Biochemist: The target is an Immunity protein 35 domain-containing protein from Actinomycetes: MGAKVMDIEQLMDKLGRSGVTVILKVDDERMAEGGEPWTLVMSGPGLGEQGFIRAESSSLNDCLEQGFVRLRARPGDWEWLTEIL

The starting binder is a nanobody: EVQLLESGGGEVQPGGSLRLSCAASGFLSSYDDLSWYRQAPGKQREWVSTIIDEDDAIYAESVKGRFTISRDNAKNTLYLQMSSLRAEDTAVYYCAKLKPGGSGDVGEDDVEYWGQGTLVTVKP

Predicted complex (target, then binder):
């Protein structure tokens, strides 16, 4: 596993510069209930007008990995995402 | 189970404004993600807007700056304020509740409950 402690600020900055609006949220009620409290949403012109990407998961890393898989399938230069994983 | 009922559709002149409402019945958490979709005649249903909470919203590029999504949790109601309407906004508009815990590109398969739709017609 090539996991590092991810610099969320650097990640969100690069996504923003690529025309991607990013919302990352944790829900305290879902956390208390043992659900999937983490939500990632990505939208904006960087996605090429193909709707938006959403991931909900029990962990932040899984949300990010799920979102990255979807983002890499969109038009645009997203190969830098593999360097973060 | 949640049931969704849209209202507020109708005919409007280009440049006009219209507000759609979506009343929810059943249990709807204030943290559930709610969306509007629309389907123009002869086209596939397309995403319009999603609200993540009362203040966090995302929009399709075609409606950004013209449409505002909002919700009133006390009334279990989702709204879509539409302004600067154009002929290409003519469609049946659907309220949608997204599945909890899912992941993927958001399409119709990510929707847990759909409303029945309300027609918006922008006159030529």

How does it sit, numbering each chain sequentially?

Structural biologist: All structures and binding effects here are computed predictions, not measurements. The binder's CDR3 pairs backbone to backbone with target F52, R54 and E56. Binder W47, I52 and I58 cover a patch around target V41 and F52, while binder D33 forms a salt bridge with target R54. Each mutant builds on the best design so far, the template.

Biochemist: Take K99P with S103V. K99's backbone hydrogen-bonds to target R54, and S103 touches target A55 and Q66. Is my colleague right to expect poorer binding?

Structural biologist: No, predicted binding is comparable, so the template stays. P99 keeps the backbone bond, which apparently needs no lysine, and V103 also reaches target R70.

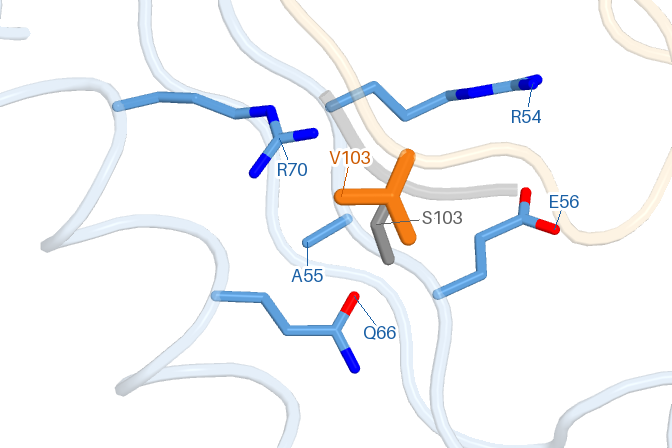
S103V near target A55, Q66 and R70, with the old side chain gray, the new one orange and target residues blue. In every panel, a dashed line is a polar contact in that particular model; the text counts only contacts that most of the models share.

Biochemist: Do Y31H, D105E and V106S raise, lower or preserve binding? Y31 rests against target D27 and E29, D105 pairs with target R74, and V106 touches target F52 and R54.

Structural biologist: They raise predicted binding, and this becomes the template. H31 hydrogen-bonds to both target acids, E105 keeps the salt bridge, and S106 retains a backbone bond to target F52. Histidine may suit that acidic edge, though its effect isn't isolated.

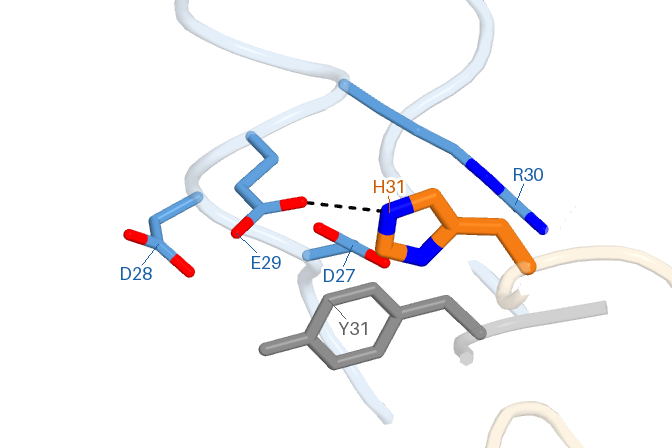
Y31H near target D27, E29 and R30.

Biochemist: How does S30K with G104V stack up? S30 has no lasting contact, and G104 pairs with the backbone of target R54.

Structural biologist: Far ahead in predicted binding, so both carry forward. K30 forms a salt bridge with target E29, while V104 keeps the backbone bond and leans against target R54. Either the charge pair or the added packing could be responsible.

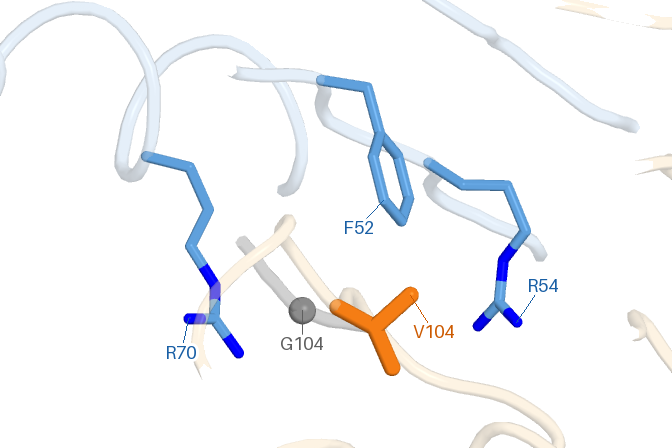
G104V near target F52, R54 and R70.

Biochemist: T50 grazes target F52, G101's backbone bonds to target R54 and E56, and D110 pairs with target R70. Suppose I claim T50V, G101H and D110Q improve binding. Agree?

Structural biologist: Disagree; predicted binding is far worse. V50 and Q110 touch target F52, but H101 only brushes target E36. Losing the glycine's backbone bonds and the salt bridge probably outweighs the new packing.

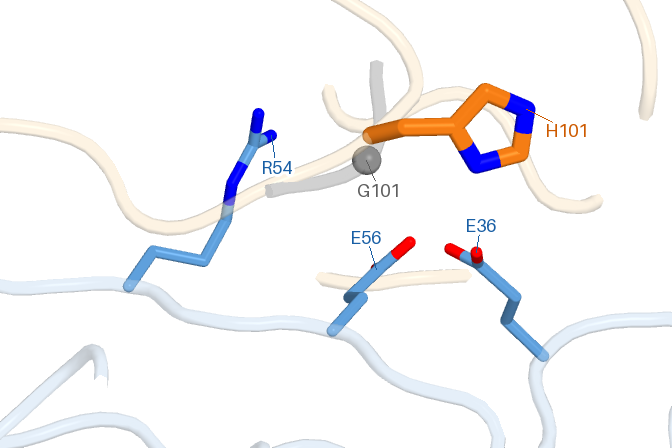
G101H near target E36, R54 and E56.

Biochemist: Do D53E and D56E enhance binding? Both aspartates pair with target K25, and D53 also with target R30.

Structural biologist: No, they sharply reduce predicted binding. Binder E53 adds a salt bridge to target R54, but binder E56 loses target K25. The charges are unchanged, so side-chain length seems to matter.

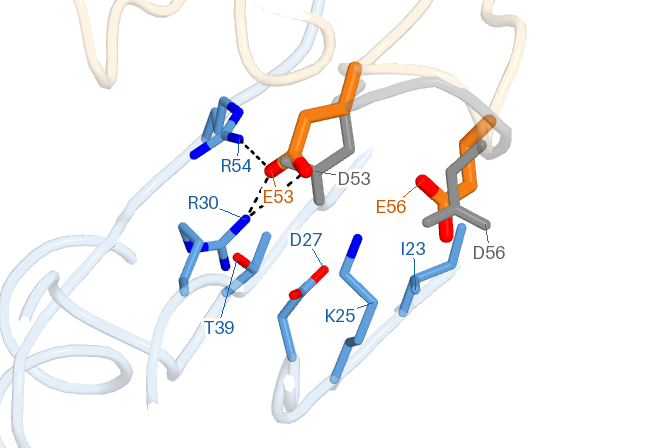
D53E and D56E near target K25, R30 and R54.

Biochemist: D33 pairs with target R54 but sits near the like-charged target E56, and K99 has its backbone bond to that arginine. My colleague expects D33Y with K99S to bind more poorly. Is that so?

Structural biologist: Yes, far more poorly, by prediction. Y33 lies against target R54 and hydrogen-bonds to target E56, while S99 keeps the backbone bond. The likely cost is the lost salt bridge, along with another between binder D53 and target R30.

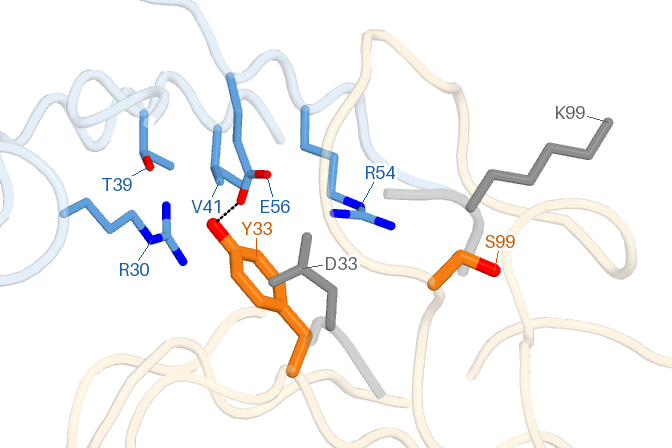
D33Y and K99S near target R30, R54 and E56.

Biochemist: Do D53F and D110K raise, lower or preserve binding? D53 pairs with target K25 and R30, and D110 with target R70.

Structural biologist: They greatly lower modelled binding. Binder F53 rests on target K25 and T39, and K110 finds no stable partner. Those basic target residues probably favor acids opposite them.

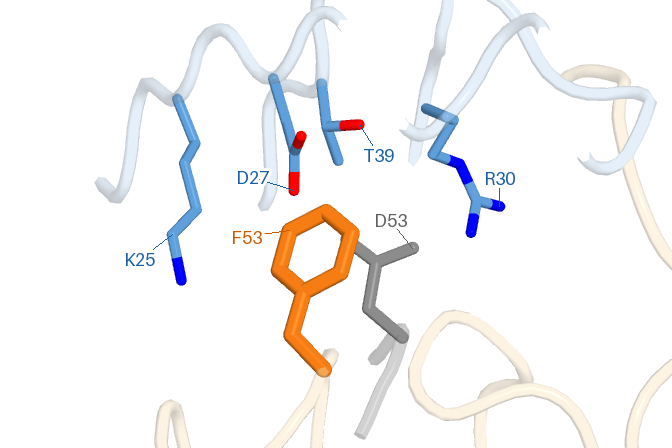
D53F near target K25, R30 and T39.

Biochemist: How does a mutant with H31Y, V104T and S106P compare? H31 now bonds to target R30, V104 leans on target R54, and S106 bonds to the backbones of target Q50 and F52.

Structural biologist: It is predicted to fall far behind. Y31 touches more of the target, but T104 loses the side-chain packing and P106 loses both bonds. Proline has no backbone NH to donate, which plausibly disrupts the strand pairing.

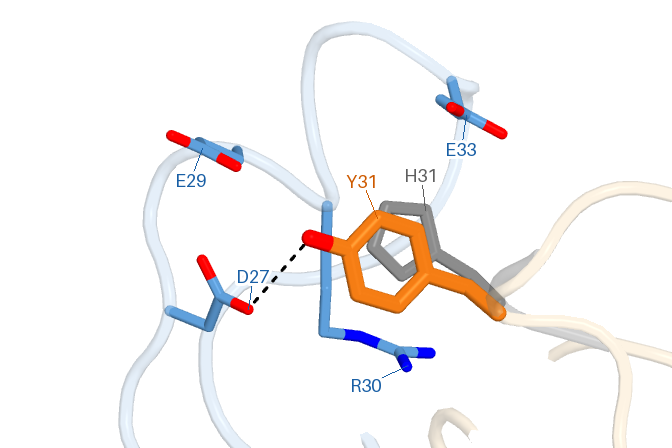
H31Y near target D27, E29, R30 and E33.

Biochemist: I58 covers target V41, S43 and F52, and D110 pairs with target R70. Agree or disagree: I58E with D110K binds better?

Structural biologist: Disagree; computed binding is much weaker. Binder E58 keeps only target F52, and K110 puts a positive charge beside target R70. Both look unfavorable: one brings charge to a largely nonpolar patch, and the other turns attraction into repulsion.

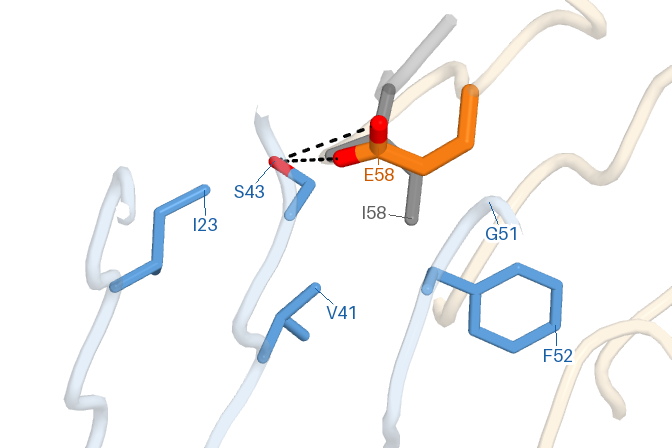
I58E near target V41, S43 and F52.

Biochemist: Do I52Y, K99Y and G102V enhance binding? I52 touches target V41 and R54. The backbones of K99 and G102 bond to target R54, and G102's also to target E56.

Structural biologist: No, predicted binding drops steeply. Binder Y52 keeps the same partners and V102 reaches target Q66, but Y99 and V102 both lose their bonds to target R54. That suggests a poorly seated CDR3.

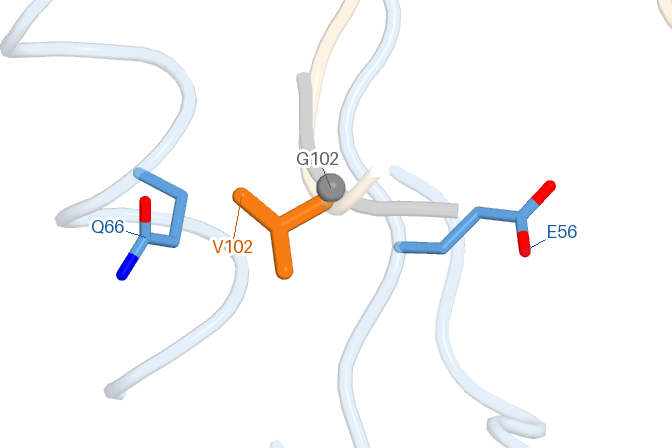
G102V near target E56 and Q66.

Biochemist: With K99E, G102Q and D110E, the old residues supply those same backbone bonds and the salt bridge to target R70. Is binding weaker, as my colleague suspects?

Structural biologist: Yes, the prediction is much weaker. E99 keeps its bond, but Q102 trades its backbone bonds for contact with target Q66, and E110 disengages. Either loss could matter, and keeping the charge doesn't keep the salt bridge.

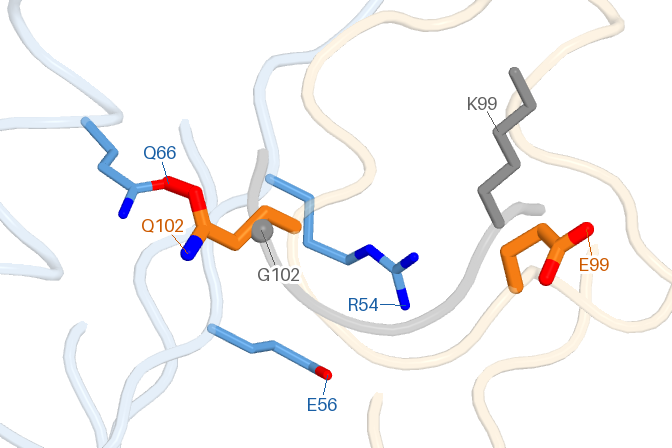
G102Q and K99E near target R54, E56 and Q66.

Biochemist: D33 pairs with target R54, L98 touches target F52, and S103 hydrogen-bonds to target Q66 and R70. Do D33N, L98V and S103Y raise, lower or preserve binding?

Structural biologist: They lower predicted binding a great deal. N33 bonds to target E56 but cannot form the salt bridge, V98 leaves target F52, and Y103 packs without serine's hydrogen bonds. The missing acid is again one suspect.

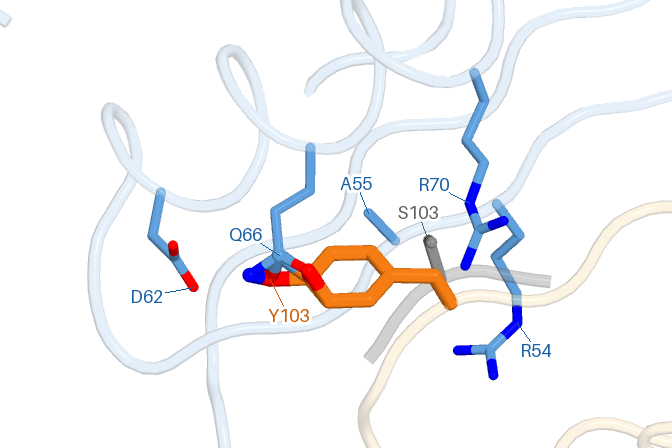
S103Y near target A55, Q66 and R70.

Biochemist: Where does G102R with S103I stand against the template? G102 bonds to target R54 and E56, and S103 to target Q66 and R70.

Structural biologist: Roughly level in predicted binding, so neither is kept. R102 retains the backbone bond to target E56 and adds salt bridges to target E36 and D62. I103 lies against target A55, Q66 and R70. These contacts may offset the lost hydrogen bonds.

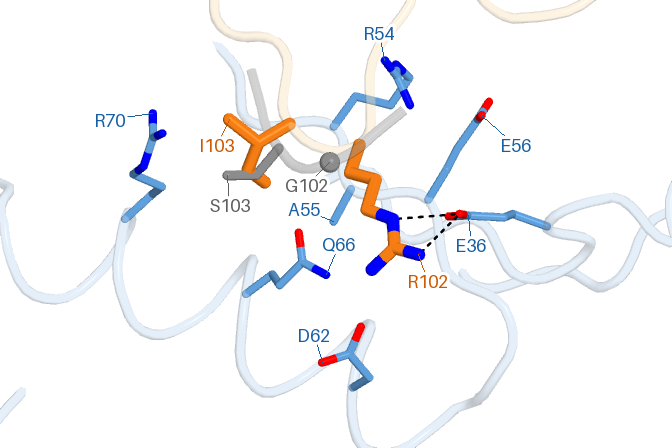
S103I and G102R near target E36, D62, Q66 and R70.

Biochemist: I52 touches target V41 and R54, S103 bonds to target Q66 and R70, and V104 leans on target R54. Would you agree that I52F, S103V and V104T improve binding?

Structural biologist: No, predicted binding is worse. Binder F52 and V103 keep their neighbors, though serine's hydrogen bonds go. T104 again loses the packing against target R54, suggesting that a hydroxyl substitutes poorly for valine's methyl there.

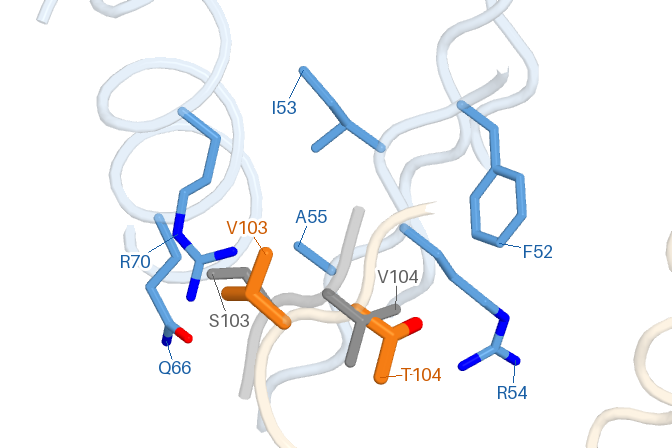
S103V and V104T near target R54, A55, Q66 and R70.

Biochemist: Do D56Y, I58T and G102D enhance binding? D56 pairs with target K25, I58 covers target V41, S43 and F52, and G102 bonds to target R54 and E56.

Structural biologist: No, they reduce modelled binding. Binder Y56 reaches target V41 and S43 but gives up the salt bridge, T58 loses target V41, and D102 approaches the like-charged target E36. Any of these could contribute.

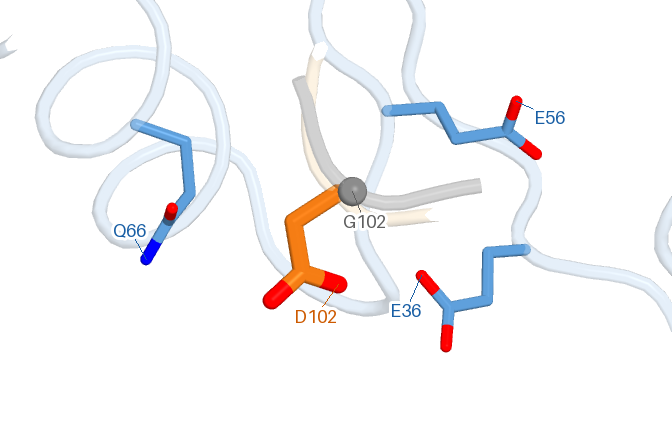
G102D near target E36, E56 and Q66.

Biochemist: Binder E54 has no lasting contact, while S103 touches target A55 and bonds to target Q66 and R70. My colleague thinks E54G with S103V binds more poorly. Your opinion?

Structural biologist: It is predicted to bind more strongly, and becomes the template. V103 nestles against target A55, Q66 and R70. Binder G54 has no steady partner, but neighboring D53 gains packing against target K25. Glycine may let CDR2 settle differently, though the contacts don't clearly explain the gain.

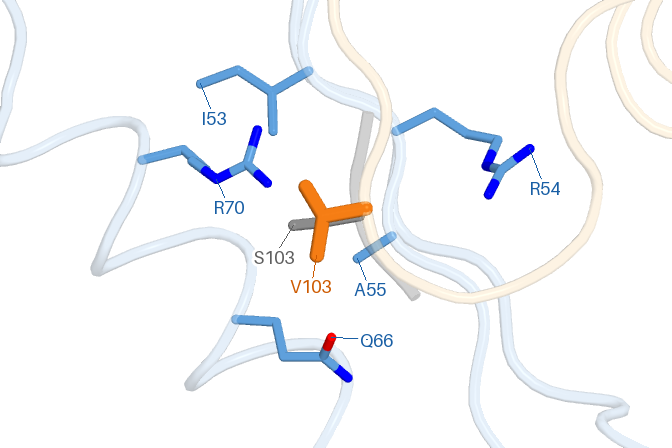
S103V near target A55, Q66 and R70.

Biochemist: Do I52F and I58V raise, lower or preserve binding? I52 touches target V41 and R54, and I58 covers target V41, S43 and F52.

Structural biologist: They preserve predicted binding, so the template stays. The new phenylalanine also reaches target F52, while V58 loses target V41 and binder D53 loses its salt bridge to target K25. The gains and losses may cancel.

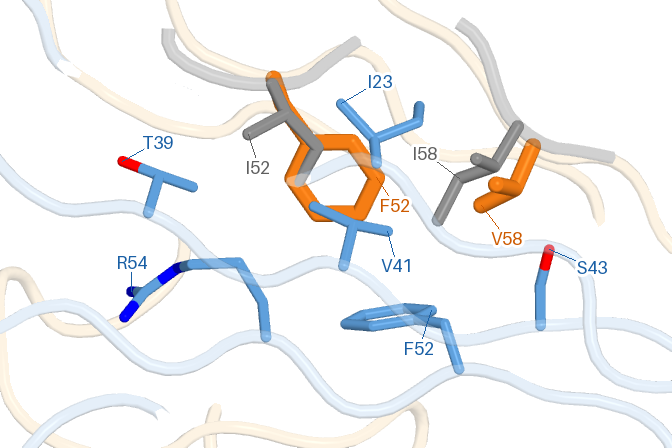
I52F and I58V near target V41, S43, F52 and R54.

Biochemist: Which design is best overall?

Structural biologist: The one carrying S30K, Y31H, E54G, S103V, G104V, D105E and V106S. It is predicted to bind far better than the start, with a confidently modelled interface: EVQLLESGGGEVQPGGSLRLSCAASGFLSKHDDLSWYRQAPGKQREWVSTIIDGDDAIYAESVKGRFTISRDNAKNTLYLQMSSLRAEDTAVYYCAKLKPGGVVESGEDDVEYWGQGTLVTVKP

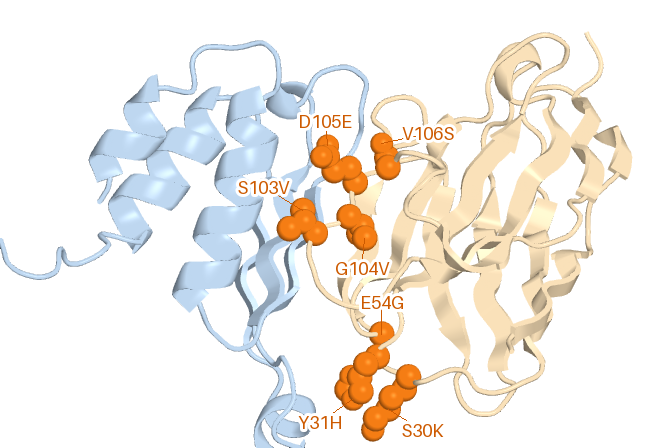
The final complex, with the target pale blue, the binder pale orange and side chains that differ from the start as orange spheres.

Biochemist: So what does this target want from a binder?

Structural biologist: The changes come in groups, so individual preferences are inferred. The predictions favor a CDR3 whose backbone at 99, 101, 102 and 104 bonds to target R54 and E56, with valines at 103 and 104 for packing. They also favor nonpolar side chains at binder 47, 52, 58 and 98, over target V41 and F52.

Around that core, they favor matched charges: binder D33 with target R54, binder D53 and D56 with target K25, binder E105 with target R70 and R74, and binder K30 with target E29.

They argue against replacing the binder's aspartates at 33, 53, 56 or 110, and against histidine at 101, threonine at 104, proline at 106 or polar side chains at 58. At binder 102, glycine is the safer choice, although an arginine that reaches the target's nearby acids appears tolerated.